How does a nanobody grip a site that mixes greasy side chains with exposed backbone and scattered charges? Water competes for every polar group, and the nonpolar patches need partners of matching shape. The target here is a cupin type-2 domain-containing protein from Hyphomicrobiales.

Target sequence: MMPQKDVQISVSTYDIPAGAKLPEHKHPHPRYGYMQSGTLRVTNLDVNKTETYSAGSFILEAVDQWHKAENIGSEPVKLLVIDVKPKGAVATVLKAD

Starting nanobody: EVQLVESGGGLVQPGGSLRLSCTTSTSLSNIKIIGWYRQAPGKQRELVASISKSGRKKYADSMKGRFTISRDNARNTVFLEMNNLTTEDTAVYYCNADVFIREPIVQEYWGQGTQVTVSS

Computed backbone of the complex, before any changes:
Amino acid sequence: MMPQKDVQISVSTYDIPAGAKLPEHKHPHPRYGYMQSGTLRVTNLDVNKTETYSAGSFILEAVDQWHKAENIGSEPVKLLVIDVKPKGAVATVLKAD
Amino acid sequence: EVQLVESGGGLVQPGGSLRLSCTTSTSLSNIKIIGWYRQAPGKQRELVASISKSGRKKYADSMKGRFTISRDNARNTVFLEMNNLTTEDTAVYYCNADVFIREPIVQEYWGQGTQVTVSS
């Protein structure tokens, strides 16, 4: 049984190779991104909005909304990710196939 | 790097059958979706069949129940059974997979293709 009242801040890095994709997923808890390199296209499917991010940009992801992403550049996307969630909670939910 | 290796192509007479195999260098548990595309001369590449990690199968309408996709998880292999072949099935058949490199991130891989020729 996970403690429901403990909130943790986790910092991680993602490396998204050129041409790699993040299929439809969502984050039930707040997630913040910082683009260290590369070019990432993010589509929020719940509001049908597409944005492109480059190095130095922050990504403020909407909580619990379906979105997808793609590295549309020729270089790896290096992405710093900050999750704020209860200890043991899931950060990412993939859409069922 | 993930490798997809097709085999089983060849020359067959109309009405015949072939079984294509695609062996992957990674566990099928790491694959979001894997399947077969084909490209005939002068035509665009088209989906033939796919199978998802959960086992959900999808077929192009033009296959009309003649083709069956299946997998052997223990051998990291996906099969395409092709029956009642016609000359219109002549094409290069490609294995294609979206492979998780770090969930939810996927990367697409293609095999080199295997030629299927249906001819008298």
């Amino acid at each position: 049984m996970m403690p429901q009242k403990d909130v943790q801040i986790s910092v991680s890095t993602y490396d998204i190779p050129a041409g790699a994709k993040l299929p439809e997923h969502k984050h039930p808890h707040p997630r913040y991104g910082y683009m260290q390199s590369g070019t990432l296209r993010v589509t929020n499917l719940d509001v049908n909005k597409t944005e492109t991010y480059s190095a130095g940009s922050f990504i403020l992801e909407a909580v619990d909304q379906w979105h997808k992403a793609e590295n549309i550049g020729s270089e790896p996307v290096k992405l710093l990710v900050i999750d704020v969630k209860p200890k043991g909670a899931v950060a990412t939910v993939l859409k069922a196939d | 790097e993930v490798q997809l290796v097709e085999s089983g192509g060849g020359l067959v007479q109309p009405g015949g059958s072939l079984r294509l195999s695609c062996t992957t260098s990674t566990s099928l548990s790491n694959i979001k979706i894997i399947g077969w595309y084909r490209q005939a001369p002068g035509k665009q590449r088209e989906l033939v069949a796919s199978i998802s990690k959960s086992g959900r199968k999808k077929y192009a309408d033009s296959m009309k129940g003649r083709f069956t996709i299946s997998r052997d998880n223990a051998r990291n292999t996906v099969f395409l059974e092709m029956n009642n072949l016609t000359t219109e099935d002549t094409a290069v058949y490609y294995c294609n997979a979206d492979v998780f490199i770090r969930e939810p991130i996927v990367q697409e891989y293609w095999g080199q293709g295997t030629q299927v020729t249906v001819s008298s």

Numbering runs sequentially along each chain, not by an antibody scheme. Every structure and every effect on binding below comes from computation, not experiment.

At the start, the binder's CDR3 lies against the target's strand residues Thr13 to Ile16, Lys21 and Leu22, and reaches loop residues including Leu94. CDR1 touches target Pro23, and CDR2 meets Asp97 at the end of the target chain. Each candidate is made from the best design so far and compared with it.

## Candidate 1

Q: Gain, loss or no change from Ser52Phe?

A: A large predicted loss. The binder's Ser52, in CDR2, hydrogen-bonds to and rests against target Asp97. With phenylalanine, no reliable bound arrangement emerges. A bulky ring without a hydroxyl is probably a poor neighbour for that acidic residue. The starting design stays.

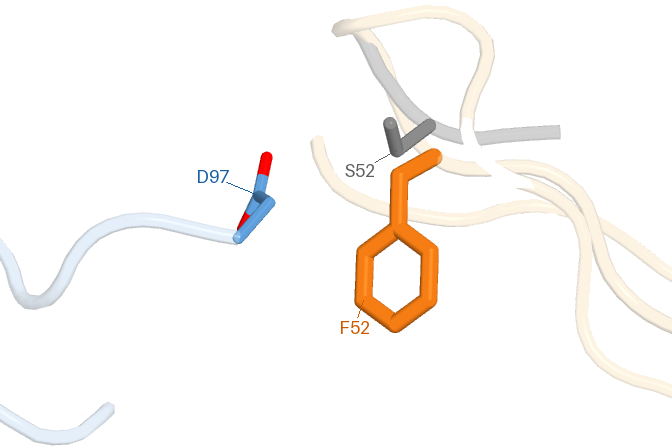
Ser52Phe beside target Asp97, with the old side chain gray, the new one orange and target residues blue. Here and below, any dashes link polar atoms that lie close in one sampled model; the description keeps to bonds found in a majority of the models.

## Candidate 2

Q: Characterise the effect of Arg102Leu + Glu103Leu on binding.

A: Strongly unfavourable in the prediction. In CDR3, Arg102 hydrogen-bonds to the backbone of target Thr13 and leans on Tyr14, while Glu103 lies against target Leu94. The double-leucine loop cannot be placed with confidence, and neither change can be blamed alone. Both are dropped.

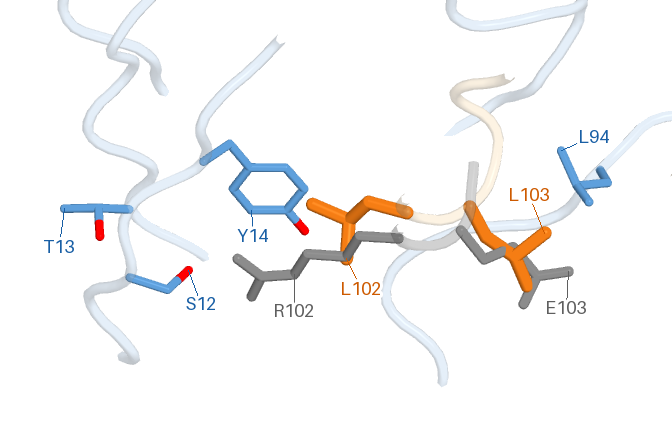
Arg102Leu + Glu103Leu laid onto the earlier design's pose, near target Thr13, Tyr14 and Leu94.

## Candidate 3

Q: Before I order Arg56Lys + Arg102Gln, does it hurt binding?

A: No, it is predicted to help. CDR2 position 56 only grazes target Asp97, whether arginine or lysine. In CDR3, Gln102 keeps the contact with target Tyr14 but lacks the arginine's hydrogen bond to Thr13 in this model. The contacts do not explain the gain or show which change earns it. Both are carried forward.

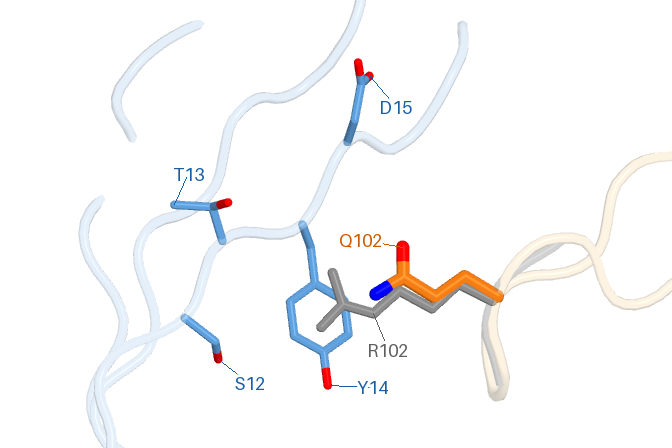
Arg102Gln beside target Thr13, Tyr14 and Asp15.

## Candidate 4

Q: Estimate whether Lys32Val + Val106Trp improves, impairs or maintains binding.

A: It is predicted to impair binding severely, leaving no dependable model of the complex. Lys32 in CDR1 rests on target Pro23. Val106 in CDR3 touches target Pro23 and Lys21 and pairs with Lys21 backbone to backbone. Tryptophan may crowd that close approach, though the pair does not isolate it. Neither change is kept.

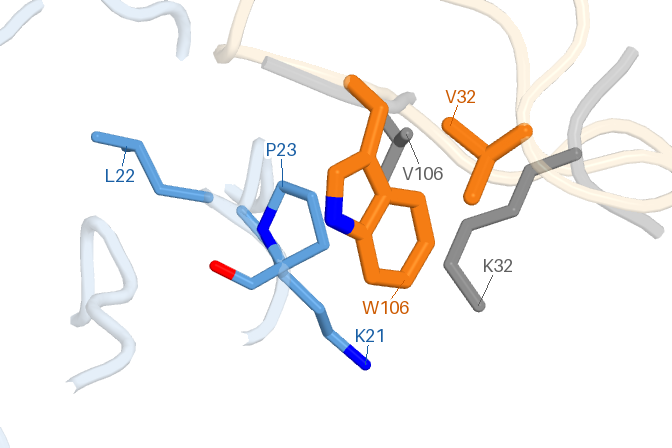
Lys32Val + Val106Trp near target Lys21, Leu22 and Pro23.

## Candidate 5

Q: Briefly, what is the expected effect of Ser54Arg?

A: It is expected to diminish binding. Ser54 in CDR2 hydrogen-bonds to target Asp97. Arginine might seem a natural partner for an acid, but it only lies against Asp97, as the binder's Lys56 now does too. The short hydroxyl seems better placed than the long charged chain, and serine stays.

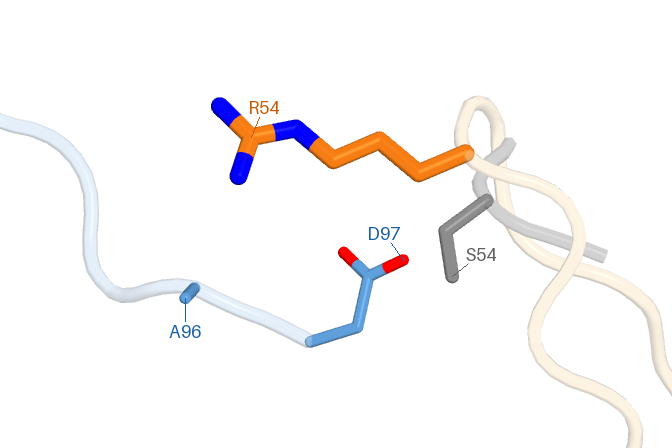
Ser54Arg beside target Ala96 and Asp97.

## Candidate 6

Q: Does Ile105Tyr + Val106Tyr bring a gain, a loss or no change?

A: A large computed loss. Ile105 in CDR3 nestles among target Tyr14, Ile16 and Leu22, next to the backbone pairing made by Val106. With two tyrosines, no convincing binding mode is found. Together the rings may be too large for this closely fitted stretch, and they are discarded.

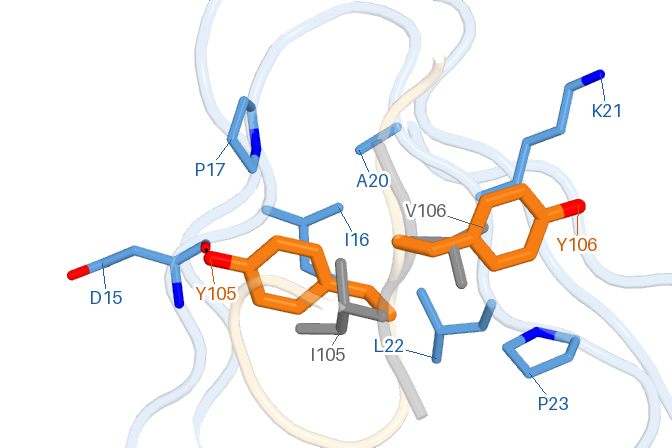
Ile105Tyr + Val106Tyr near target Ile16, Lys21, Leu22 and Pro23.

## Candidate 7

Q: How would you characterise the effect of Ser52Ala + Pro104His?

A: Unfavourable: predicted binding suffers. Ala52 in CDR2 touches target Asp97 but cannot make the serine's hydrogen bond. In CDR3, Pro104 sits against target Leu22, His25 and Thr92; histidine gives up His25 and adds Tyr14 and Leu94, while the binder's Glu103 loses Leu94. Either the missing hydroxyl or the loss of proline's rigidity could be responsible. Neither change is retained.

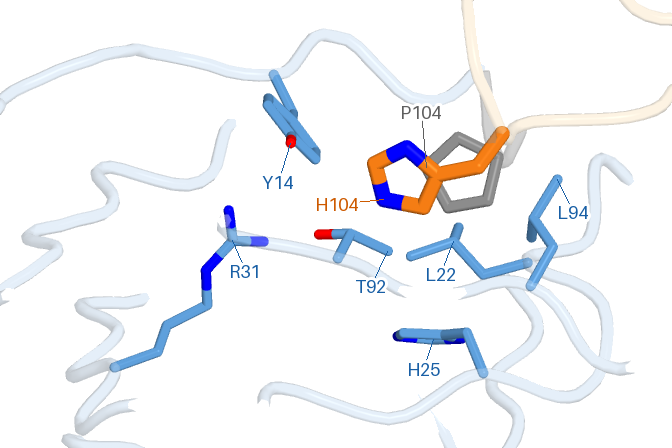
Pro104His among target Tyr14, Leu22, His25, Thr92 and Leu94.

## Candidate 8

Q: If I put Lys32Gly + Ile105Val on the order sheet, does binding suffer?

A: No, the prediction is essentially neutral. Gly32 in CDR1 lets go of target Pro23, while Val105 in CDR3 still reaches target Tyr14, Ile16 and Leu22. The binder's Ser52 and Ser54 add contacts with target Ala96 and Asp97, and its Gln107 leaves target Pro17. Lysine appears dispensable and valine adequate, unless their effects offset. The best design so far stands.

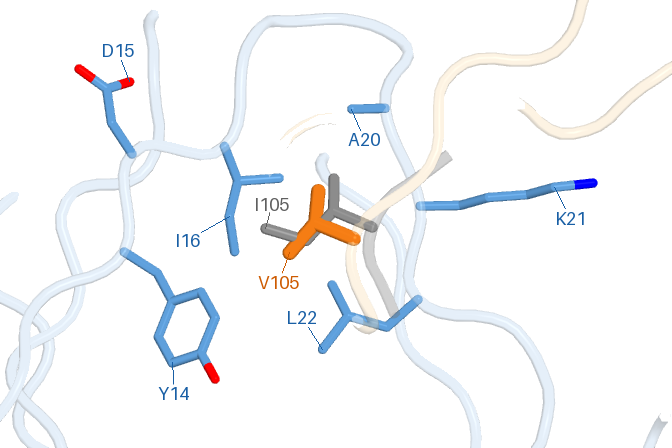
Ile105Val among target Tyr14, Ile16 and Leu22.

## Candidate 9

Q: Is Lys32Asp + Gln107Leu likely to improve, impair or maintain binding?

A: It is expected to impair binding greatly. Lys32 in CDR1 touches target Pro23, and Gln107 in CDR3 touches target Pro17. The variant has no trustworthy docked position. A carboxylate beside a nonpolar proline ring could be costly, but the leucine may contribute too. Both are set aside.

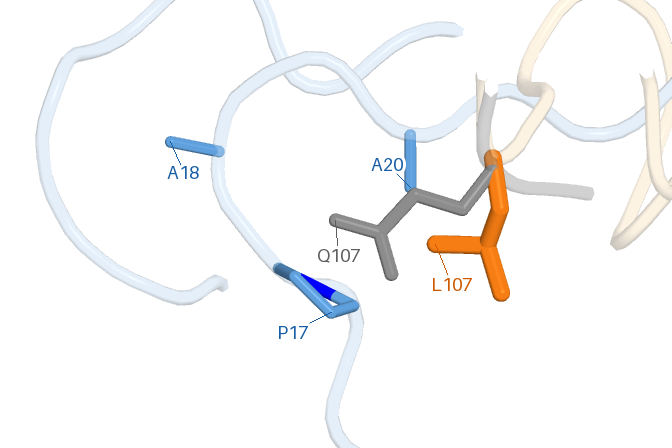
Lys32Asp + Gln107Leu is represented by Gln107Leu, laid onto the earlier design's pose near target Pro17 and Ala20.

## Candidate 10

Q: For my report, what effect is expected from Lys32Tyr?

A: It is expected to enhance binding. Where the CDR1 lysine touches only target Pro23, tyrosine spans Pro23, Leu94 and Ala96 and hydrogen-bonds to the Ala96 backbone. The binder's Ile33 and Ser52 also engage Ala96. The broad ring's coverage of nonpolar surface apparently outweighs the loss of both serine hydrogen bonds to target Asp97 and of Pro104's contact with target His25. Tyr32 is carried forward.

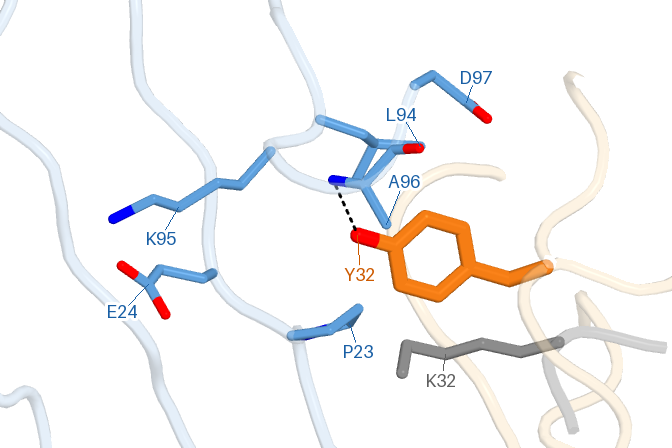
Lys32Tyr beside target Pro23, Leu94 and Ala96.

## Candidate 11

Q: Gain, loss or no change from Tyr32Lys + Val106Ile?

A: A predicted loss. Ile106 in CDR3 reproduces valine's contacts with target Lys21 and Pro23, backbone pairing included. Lys32 in CDR1 falls back to target Pro23 alone, and the binder's Ile33 and Ser52 release target Ala96, although the serine bonds to Asp97 return. Undoing the tyrosine is the likelier cause. Tyr32 and Val106 stay.

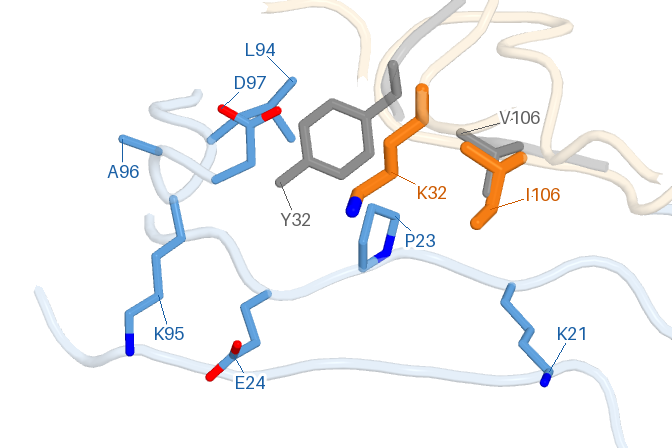
Tyr32Lys + Val106Ile near target Lys21, Pro23, Leu94 and Ala96.

## Candidate 12

Q: Characterise the effect of Lys56Thr + Ile105Leu.

A: Unfavourable, by computation. CDR2 position 56 only brushes the target's tail with either residue. In CDR3, Leu105 keeps target Ile16 and Leu22 but trades Tyr14 for Ala20 and Lys21. The binder's Gln102 loses a hydrogen bond to the target Thr13 backbone, which it makes in the best design so far. Leucine's different branching may shift the loop, though threonine is not cleared. Neither is adopted.

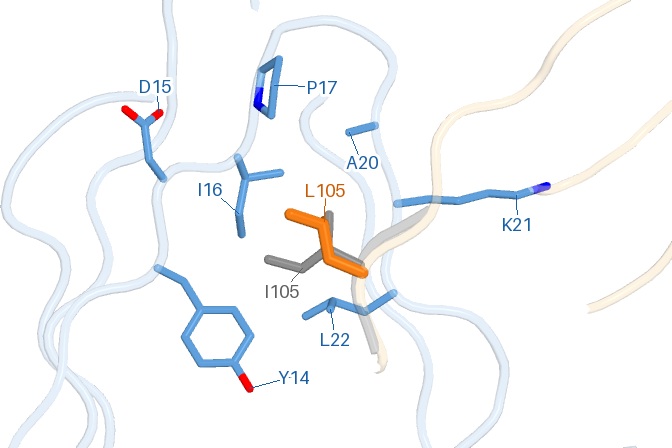
Ile105Leu among target Tyr14, Ile16, Ala20, Lys21 and Leu22.

## Candidate 13

Q: Before Tyr32Ile goes on order, does it hurt binding?

A: Yes, modelled binding suffers. The CDR1 isoleucine scarcely reaches target Pro23 and misses Leu94 and Ala96. The binder's Ile33 and Ser52 also lose Ala96, while Ser54 regains target Asp97 and Gln107 regains target Pro17. Being nonpolar seems insufficient without the tyrosine's reach, so Tyr32 remains.

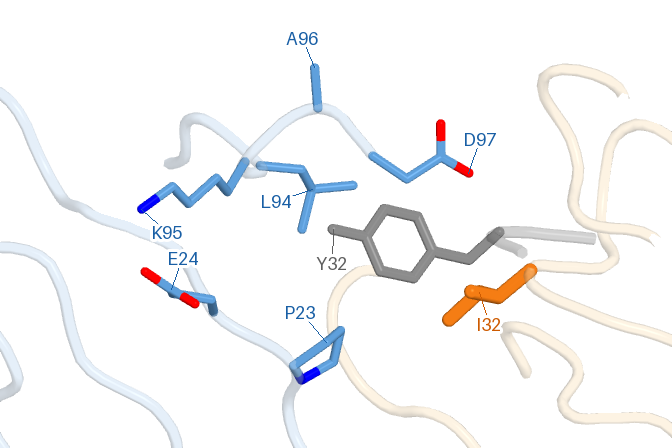
Tyr32Ile beside target Pro23, Leu94 and Ala96.

## Candidate 14

Q: Estimate whether Ile105Asp improves, impairs or maintains binding.

A: It is predicted to impair binding sharply, and the complex can no longer be modelled with confidence. Aspartate at this CDR3 position would put a charge among target Tyr14, Ile16 and Leu22, probably shedding water with no opposite charge to compensate. Ile105 is kept.

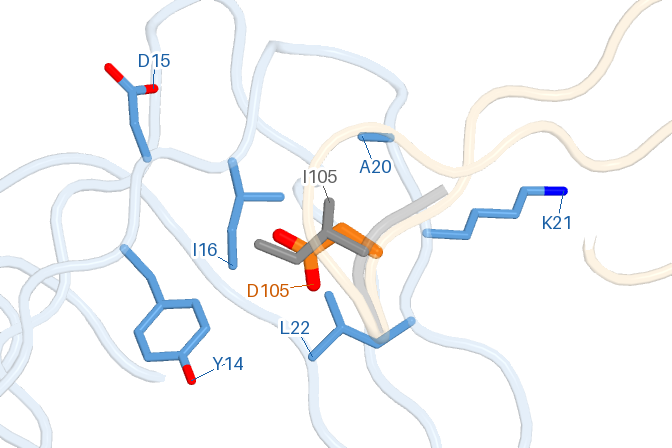
Ile105Asp among target Tyr14, Ile16 and Leu22.

## Candidate 15

Q: In short, what is the expected effect of Gln102His?

A: It is expected to have essentially no effect. Gln102 in CDR3 hydrogen-bonds to the target Thr13 backbone and touches Tyr14, whereas histidine makes no lasting contact. The binder's Ser54 also slips off target Asp97. These contacts apparently contribute little, but with nothing gained, Gln102 stays.

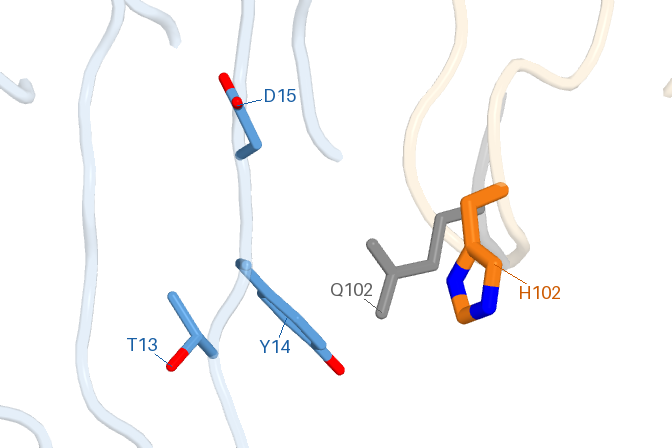
Gln102His beside target Thr13, Tyr14 and Asp15.

## Candidate 16

Q: Is Ile105Phe a gain, a loss or no change?

A: A computed loss. Phenylalanine meets the same target residues as isoleucine, Tyr14, Ile16 and Leu22, but its CDR3 neighbours pay: Glu103 loses target Leu94, and Pro104 loses a contact with target Tyr14. The larger ring probably nudges the loop out of place. Isoleucine remains.

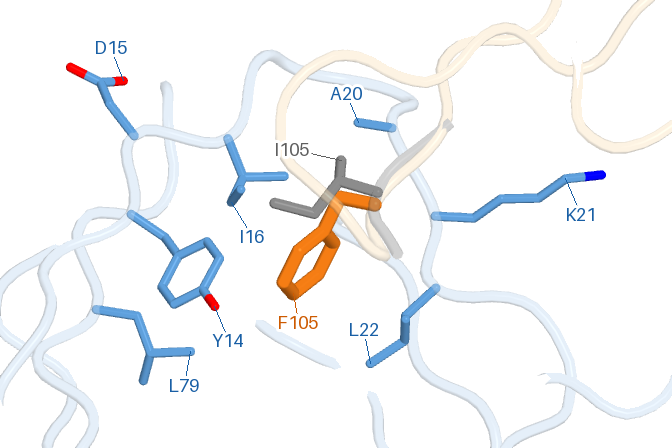
Ile105Phe among target Tyr14, Ile16 and Leu22.

## Candidate 17

Q: Characterise the effect of Glu103Phe on binding.

A: Favourable: predicted binding improves. The CDR3 glutamate lies against target Leu94, and phenylalanine covers both Leu94 and Thr92, plausibly a better match for this uncharged surface. The binder's Ser52 and Ser54 regain hydrogen bonds to target Asp97, while Tyr32 and Ile33 release target Ala96. Phe103 is carried forward.

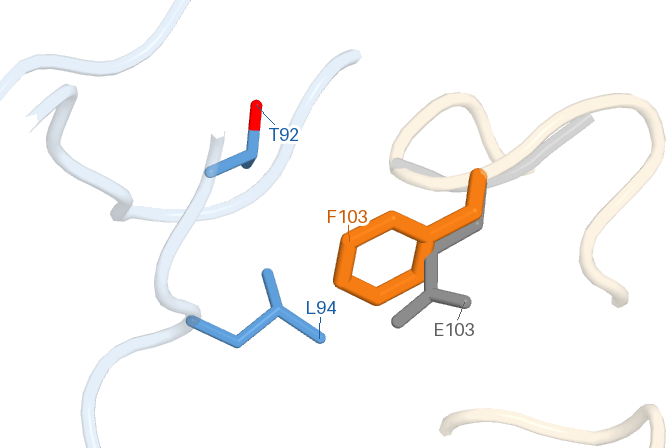
Glu103Phe beside target Thr92 and Leu94.

## The resulting design

The best design overall carries Lys32Tyr + Arg56Lys + Arg102Gln + Glu103Phe. It is predicted to bind far better than the start, with a confidently modelled interface.

Final nanobody: EVQLVESGGGLVQPGGSLRLSCTTSTSLSNIYIIGWYRQAPGKQRELVASISKSGKKKYADSMKGRFTISRDNARNTVFLEMNNLTTEDTAVYYCNADVFIQFPIVQEYWGQGTQVTVSS

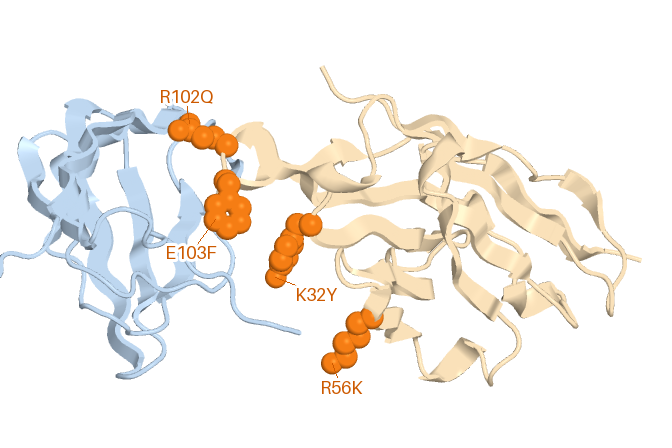
The whole final complex, with the target pale blue, the binder pale orange and side chains that differ from the start as orange spheres.

## What this target wants

The predictions favour a closely fitted CDR3. Binder position 105 suits a compact, beta-branched nonpolar side chain against target Tyr14, Ile16 and Leu22: isoleucine, or possibly valine. Pro104 fits against target Leu22, His25, Thr92 and Leu94, and Val106 pairs with the target Lys21 backbone. In the final model, the binder's Asp98 also forms a salt bridge with that lysine.

Aromatic rings are favoured around target Leu94, where the binder's Tyr32 and Phe103 join Phe100. Tyr32 keeps target Pro23 and Leu94 in the final model, so its Ala96 bond appears optional. Near target Asp97, the predictions prefer small serines at binder positions 52 and 54, even though their hydrogen bonds come and go. Binder position 102 accepts glutamine or histidine.

The predictions argue against aspartate or phenylalanine at binder position 105, phenylalanine at 52, arginine at 54, and isoleucine or lysine in place of Tyr32. Large rings at 106 also look risky, though they are only tested alongside other changes.